Designing a minibinder against an Actinobacillus phage regulatory protein

The site on this phage regulatory protein from Actinobacillus posed a mixed chemical problem: lysines and arginines lay among aromatic, aliphatic and polar side chains. Covering such a surface means burying nonpolar groups without leaving charges stripped of water and unpaired.

Target sequence: MELKTIKHIQAVSGFSRAFIYKQIQAGKLSPPIKIGRASRWKSSDVEQWLNDLINNERGLSTLSANSTKAIDKLAGNQV

The starting binder was a helical design of 71 residues: SEKAIKRAIIEAMMDEAFEIGEGPESVQELYELGRELDEEEDPDPELSALVREARSLIEEVAAEKKAAANQ

Predicted complex (target, then binder):
């Protein structure tokens, strides 16, 4: 088990601190573990969160008709 | 609960700021976080309120230290 900082999460995800805190508030990323005066995340929780973000984009396309445009952008314009 | 998650977020913001320092630098860090939030394409007013709450708490600590140093 590795413990990660908010800066590590920013580096691996490319998201701002603001976005990451928003994800915690929404319940999509686990709240941090406090170790003394430090807040840390388990690396497994960060990896699961990133996987969930990717699957949520694809899940939105299967759950909502409006997500068809988002899917077209991903499939047509990116990787 | 929602209150527990909000408290954890506020504490994380304060913990990150305190790793930089407990004086004006920690307050400035939370101002920068608030600015980053405002620059997001989809701002979250609830998260902005959490940043303000964390900043207010740190400002109180910083003001107490400054007052002690000036007295």
């Amino acid at each position: 088990m590795e413990l990660k900082t908010i800066k590590h999460i920013q580096a691996v995800s490319g998201f701002s601190r603001a976005f990451i805190y928003k994800q915690i508030q929404a319940g999509k990323l686990s709240p941090p573990i406090k170790i003394g005066r430090a807040s840390r995340w388990k690396s497994s929780d960060v990896e699961q969160w990133l996987n969930d973000l990717i699957n949520n984009e694809r899940g939105l396309s299967t759950l909502s008709a409006n997500s068809t445009k988002a899917i077209d952008k991903l499939a047509g314009n990116q990787v | 609960s929602e209150k527990a998650i909000k408290r954890a977020i506020i504490e994380a913001m304060m913990d990150e700021a305190f790793e930089i320092g407990e004086g004006p630098e920690s307050v400035q860090e939370l101002y920068e976080l608030g600015r980053e939030l405002d620059e997001e394409e989809d701002p979250d007013p609830e998260l902005s309120a959490l940043v303000r709450e964390a900043r207010s708490l740190i400002e109180e600590v910083a003001a107490e230290k400054k007052a002690a140093a000036n007295q």

All structures and effects on binding described here were computed by a predictive model, and none was measured at the bench. Each mutant was made from, and compared with, the best binder so far, called the parent.

1. Our calculations indicated that Glu36→Asp with Glu40→Gln disfavored complex formation. In the parent's helix 2, Glu36 formed a salt bridge with target Arg17, while Glu40 hydrogen-bonded to target Ser16 and lay against target Ala18. The mutant could not be placed reliably, so the fate of these contacts was unknown.

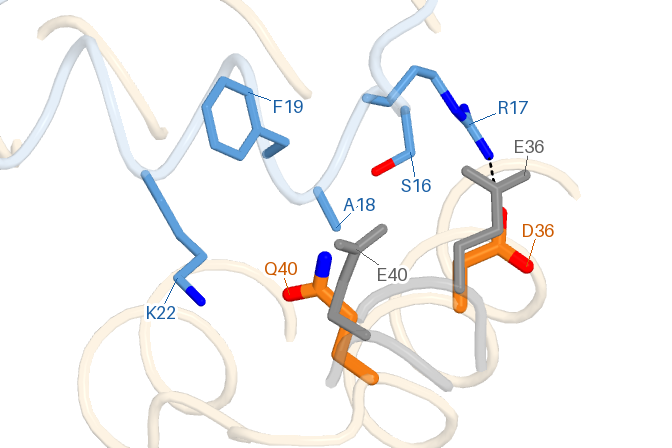
Glu36→Asp and Glu40→Gln, with old side chains in gray, new ones in orange, and target residues including Ser16, Arg17 and Ala18 in blue. Each close-up shows one of several predicted models, with close polar atoms joined by dashes; the discussion ignores those that don't recur across predictions.

2. With Ile5→Thr, the predicted association seemed to deteriorate sharply. Ile5, in helix 1, had rested on target Ile24. Threonine offers less nonpolar surface, which may have mattered in this parent, but no dependable pose emerged to confirm it.

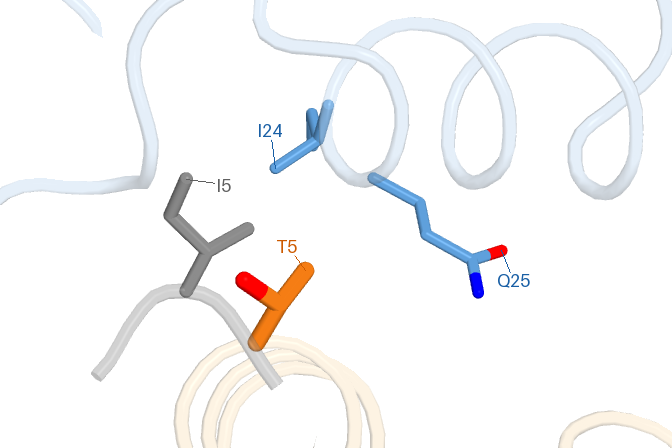
Ile5→Thr beside target Ile24 and Gln25.

3. With Ala54→Leu, the binder was expected to bind far less tightly. Ala54, in helix 3, had no consistent target contact, and the mutant's placement was uncertain. Contacts did not explain the loss, though the larger side chain might have disturbed the binder's own packing.

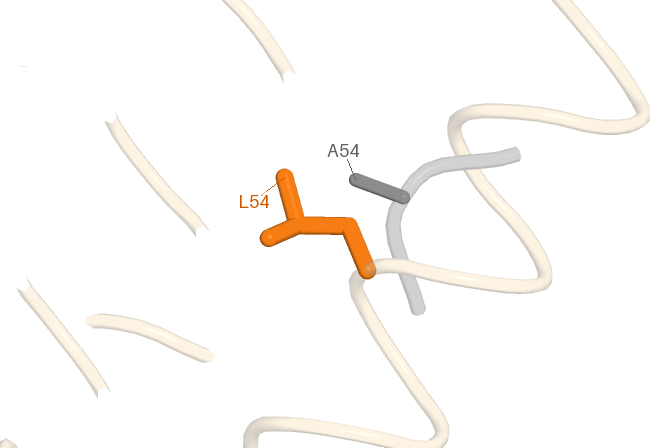
Ala54→Leu, with no target residue near enough to draw.

4. Mutant Glu40→Gln behaved in the model much like the parent, which was retained. Glutamine gave up the hydrogen bond to target Ser16 but touched target Ala18 and Lys22. The first mutant's loss therefore probably came from Asp36 or from the combination.

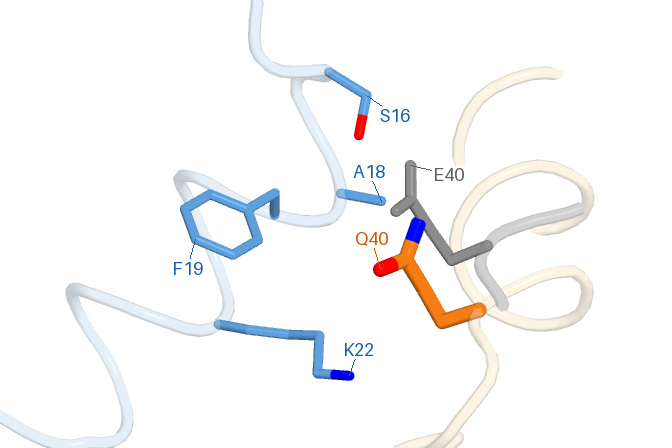
Glu40→Gln near target Ser16, Ala18 and Lys22.

5. Under Glu40→Tyr, the interface was predicted to become stronger, and this mutant became the parent. The ring only grazed target Tyr21, Lys22 and Gln25, but contacts changed elsewhere. Binder Ala12 met target Tyr21, Glu29 paired with target Lys7, and Glu36 leaned on target Arg17, while binder Leu33, Leu37 and Asp42 lost contacts with target Tyr21, Ala18 and Lys22, respectively. The gain may have come from this broader resettling.

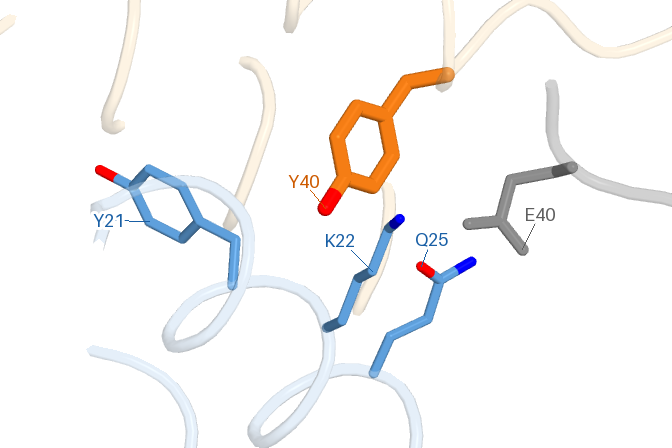
Glu40→Tyr near target Tyr21, Lys22 and Gln25, with the old binder laid onto the new pose.

6. Our calculations indicated that Glu36→Asp with Glu64→Arg favored complex formation, and both were carried forward. Glu36 had lain against target Arg17 and Ala18; the shorter aspartate stayed against that arginine and formed a salt bridge with it. Binder Ile5 also reached target Gln25. Position 64, in helix 3, had no stable contact before or after, so the salt bridge was the likelier cause, although the mutations were not separated.

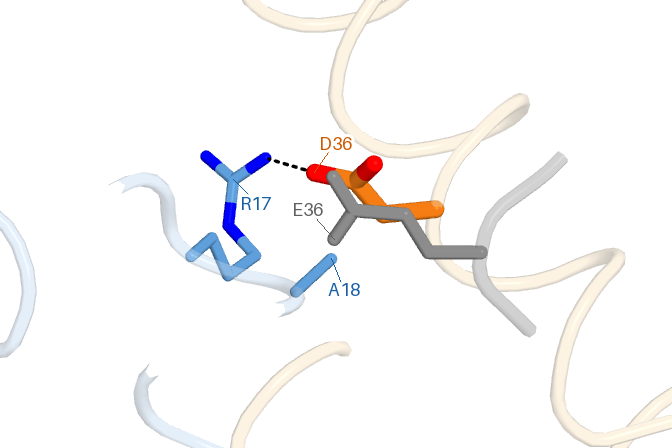
Glu36→Asp beside target Arg17 and Ala18.

7. With Ile9→Phe and Glu19→Ser, the modelled association seemed to deteriorate greatly. In helix 1, Ile9 had nestled among target Tyr21, Ile24 and Gln25; phenylalanine met target Arg17, Ala18 and Tyr21 in a shifted pose. Ser19 touched target Arg37 and Ala38, but the salt bridge to target Arg40 was gone, as was binder Asp15's hydrogen bond to target Ser39. Either added bulk or lost charge could have been responsible.

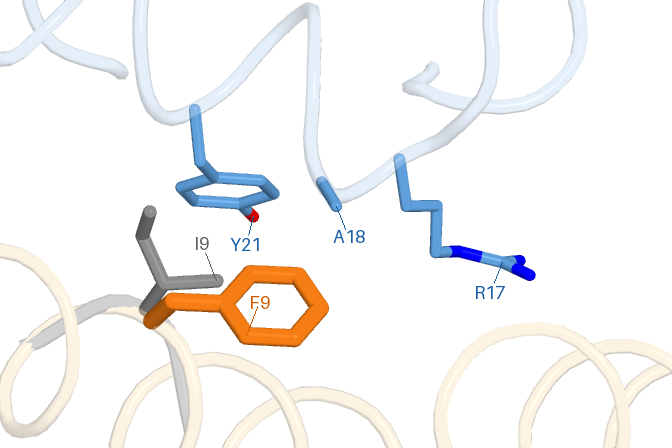
Ile9→Phe near target Arg17, Ala18 and Tyr21, with the old binder laid onto the new pose.

8. With Ile5→Thr and Phe18→Ile, the binder was expected to bind more tightly, and it became the parent. Thr5 kept contact with target Ile24 but not target Gln25. Also in helix 1, Phe18 had brushed target Arg37, whereas Ile18 found no regular partner. These contacts did not explain the gain. Since Ile5→Thr alone had harmed the starting design, its effect apparently depended on Ile18 or the mutations already adopted.

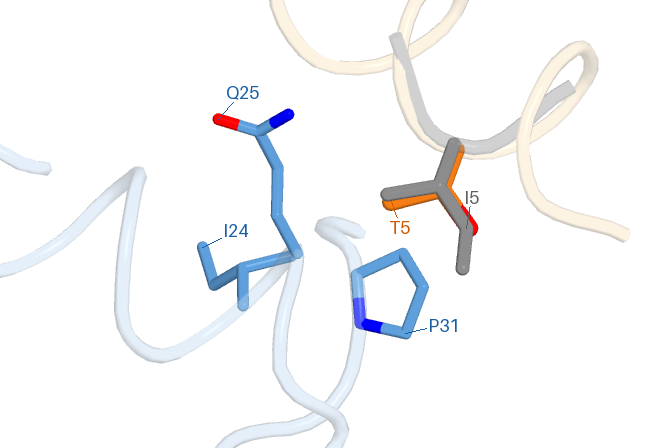
Ile5→Thr near target Ile24, Gln25 and Pro31.

9. The mutant carrying Glu16→Phe and Glu29→Asp behaved as a compromised binder in the model. Phe16 touched target Ile6, Lys7 and Arg17 but could not keep glutamate's salt bridge to that arginine. Asp29, at a previously unengaged position, paired with target Arg17, as did binder Glu32, while binder Leu33 and Asp36 lost their packing against it. The new ion pairs apparently did not compensate.

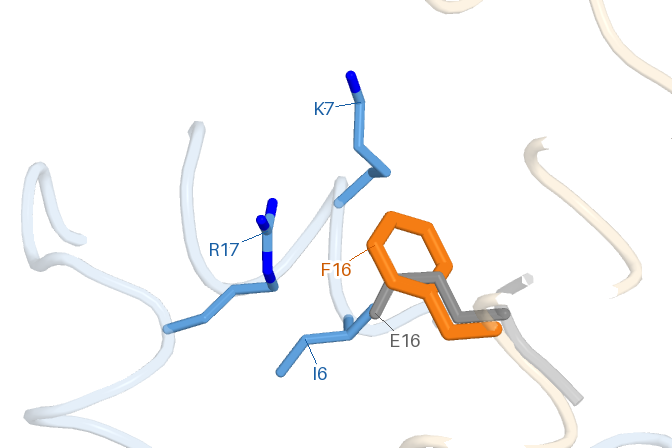
Glu16→Phe near target Ile6, Lys7 and Arg17.

10. Under Ile9→Leu and Tyr40→Leu, the interface was predicted to weaken. Leu9 kept isoleucine's partners, while Leu40 met target Tyr21 and lacked tyrosine's hydrogen bond to target Gln25. Binder Asp15 and Glu16 also lost contacts. The missing hydroxyl was a plausible cause, but altered branching at position 9 could have contributed.

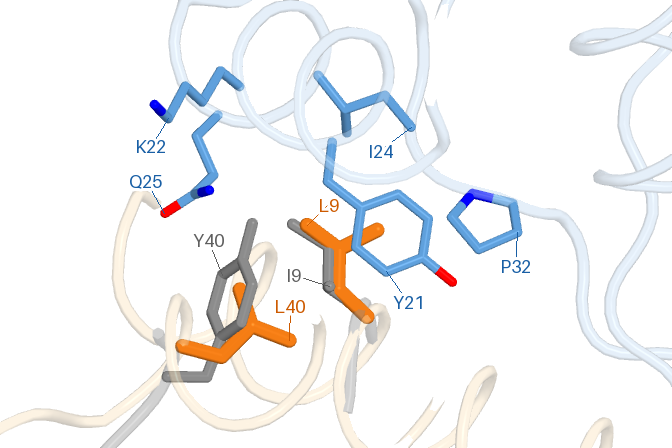
Ile9→Leu and Tyr40→Leu near target Tyr21, Ile24 and Gln25.

11. Our calculations indicated that Asp15→Leu strongly disfavored complex formation. From helix 1, Asp15 had formed a salt bridge with target Lys34 and hydrogen bonds to the backbone and side chain of target Ser39. Leucine still touched target Lys34, Arg37 and Ala38, but could make none of those bonds. This single mutation suggested that the carboxylate mattered more than simply filling the space.

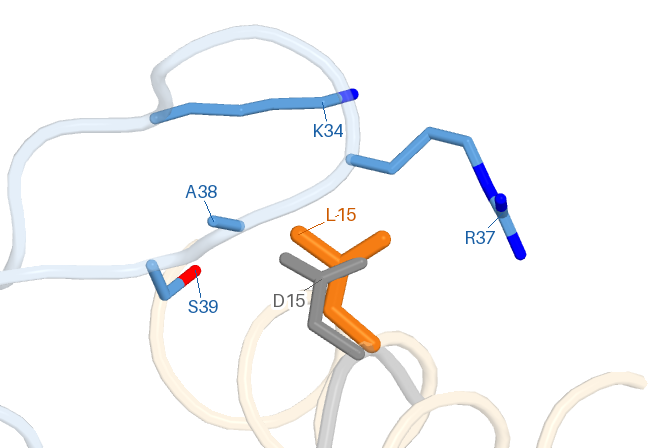
Asp15→Leu near target Lys34, Arg37, Ala38 and Ser39.

12. With Asp15→Ser and Tyr40→Gln, the computed association seemed to deteriorate severely. No trustworthy pose was found. Both replacements can hydrogen-bond, but serine lacks the charge that paired with target Lys34, and glutamine lacks the ring that lay by target Gln25. Polarity alone was probably insufficient.

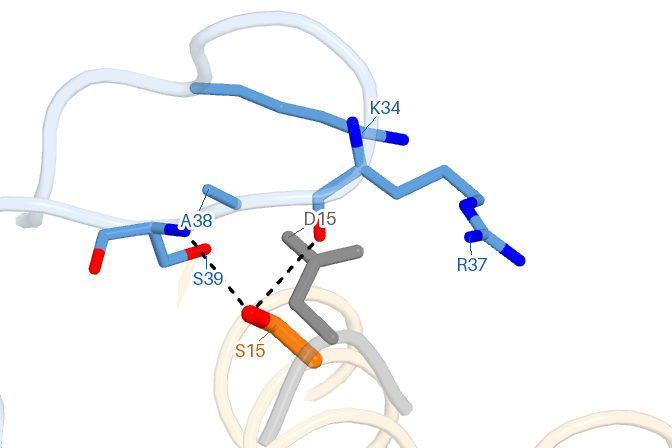
Asp15→Ser near target Lys34, Arg37, Ala38 and Ser39.

13. With Ile9→Lys, the binder was expected to bind much less tightly. The model could not settle on a pose. Burying a charge against target Tyr21 and Ile24, where isoleucine had sat, would probably be costly, especially on an already positive surface.

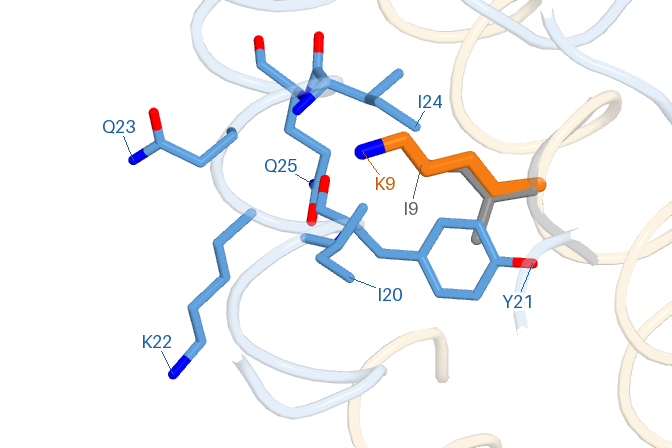
Ile9→Lys near target Tyr21, Ile24 and Gln25, with the mutant laid onto the parent's pose.

14. The mutant carrying Glu16→Tyr and Leu33→Arg behaved in the model as a badly compromised binder. Glu16 had paired with target Arg17, and Leu33, in helix 2, had rested against it. Removing an acid and adding a base there may have caused repulsion, although the pose was too uncertain to tell.

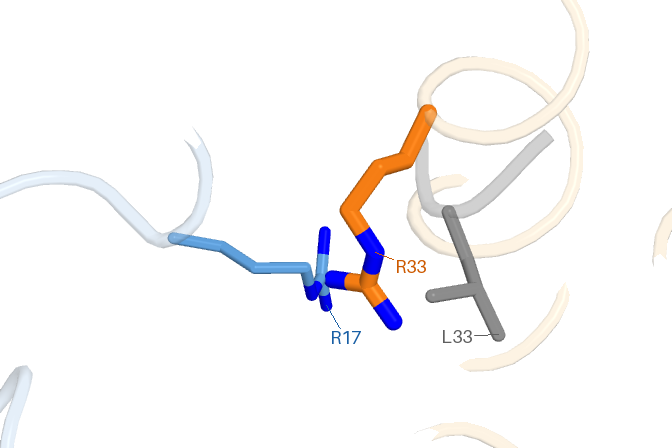
Leu33→Arg beside target Arg17, with the mutant laid onto the parent's pose.

15. Under Leu33→Phe, the interface was predicted to become far weaker. Phenylalanine still touched target Arg17, but binder Asp36 lost its packing there, and Asp15 lost its hydrogen bond to the backbone of target Ser39. The larger ring may have nudged the binder out of register.

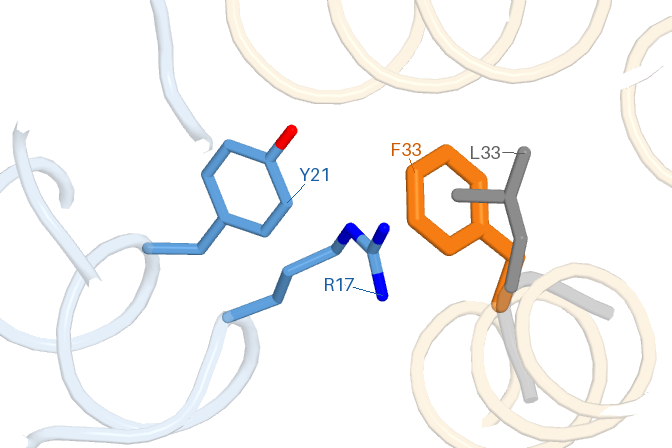
Leu33→Phe beside target Arg17 and Tyr21.

16. Our calculations indicated that Lys6→Gly with Ala8→Met heavily disfavored complex formation. Binder position 6 still only skimmed target Gln25, while position 8 moved from target Pro32 to target Pro31. Asp15 lost its hydrogen bonds to target Ser39 and its contact with target Ala38. Glycine could have loosened helix 1, or methionine's bulk could have displaced it.

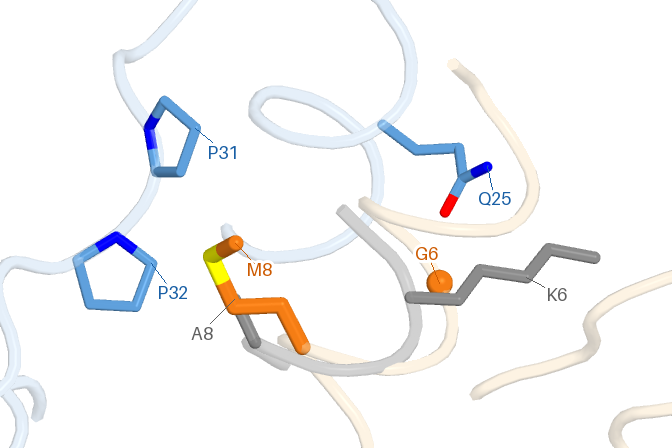
Lys6→Gly and Ala8→Met near target Gln25, Pro31 and Pro32.

17. With Thr5→Asn and Asp36→Tyr, the predicted association seemed to deteriorate steeply. No reliable pose resulted. Tyrosine cannot reproduce aspartate's salt bridge to target Arg17, and asparagine lacks threonine's methyl group for meeting target Ile24, so either mutation could have contributed.

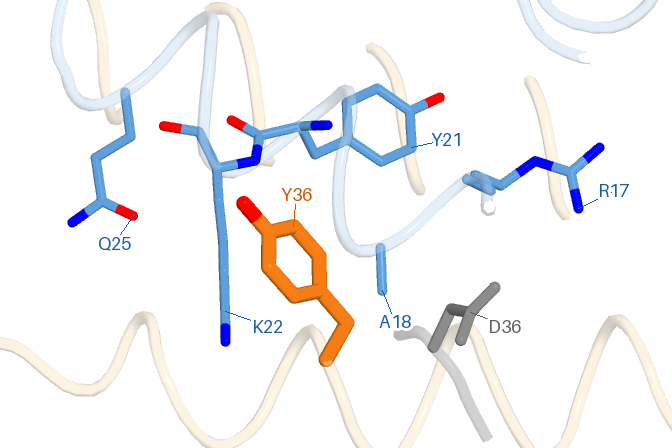
Asp36→Tyr near target Arg17, Ala18 and Tyr21.

18. With Glu29→Tyr, the binder was expected to bind less tightly. Glu29, in helix 2, had no persistent contact in this parent; tyrosine just grazed target Arg17, against which binder Glu16 now packed. The contacts offered no clear explanation, though losing a negative charge near a basic surface may have mattered.

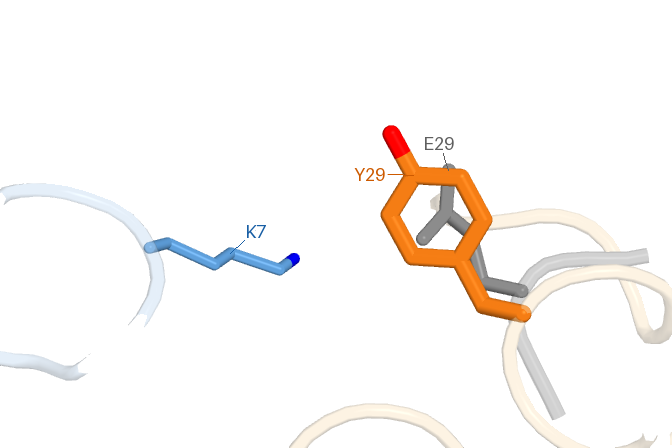
Glu29→Tyr near target Lys7.

The best design overall was mutant 8, which carried Ile5→Thr, Phe18→Ile, Glu36→Asp, Glu40→Tyr and Glu64→Arg. It was predicted to bind far better than the starting design, with a confidently modelled interface.

Final sequence: SEKATKRAIIEAMMDEAIEIGEGPESVQELYELGRDLDEYEDPDPELSALVREARSLIEEVAARKKAAANQ

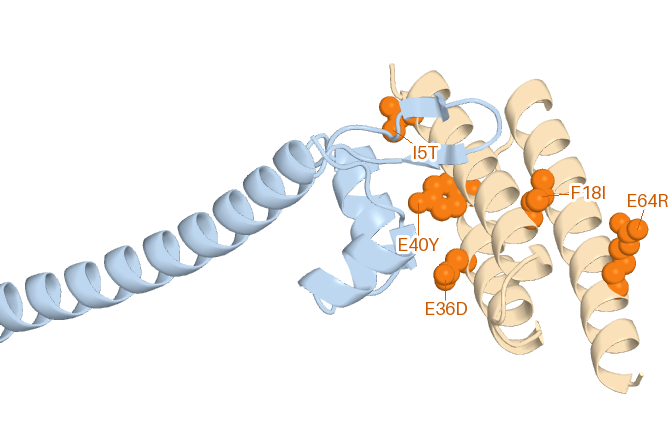
The final complex, with the target in pale blue, the binder in pale orange, and side chains that differ from the start as orange spheres.

The predictions favored a compact nonpolar patch on binder helix 1: Ile9 against target Tyr21, Ile24 and Gln25, supported by Met13 on target Tyr21, Thr5 on target Ile24 and a small Ala8 on target Pro32. Around it they favored acids, with Asp15 holding target Lys34 and Ser39, Glu19 pairing with target Arg40, and Glu16 and Asp36 sharing target Arg17. On helix 2, they preferred an aliphatic Leu33 against that arginine and Tyr40 hydrogen-bonded to target Gln25.

The clearest things to avoid, each tested alone, were a positive charge at binder position 9, a nonpolar replacement for Asp15, and extra bulk at binder positions 33 and 54. Tyrosine at position 29 was also disfavored. Aromatic residues at positions 9, 16 and 36 fared poorly too, but only in double mutants, so the case against them was less certain.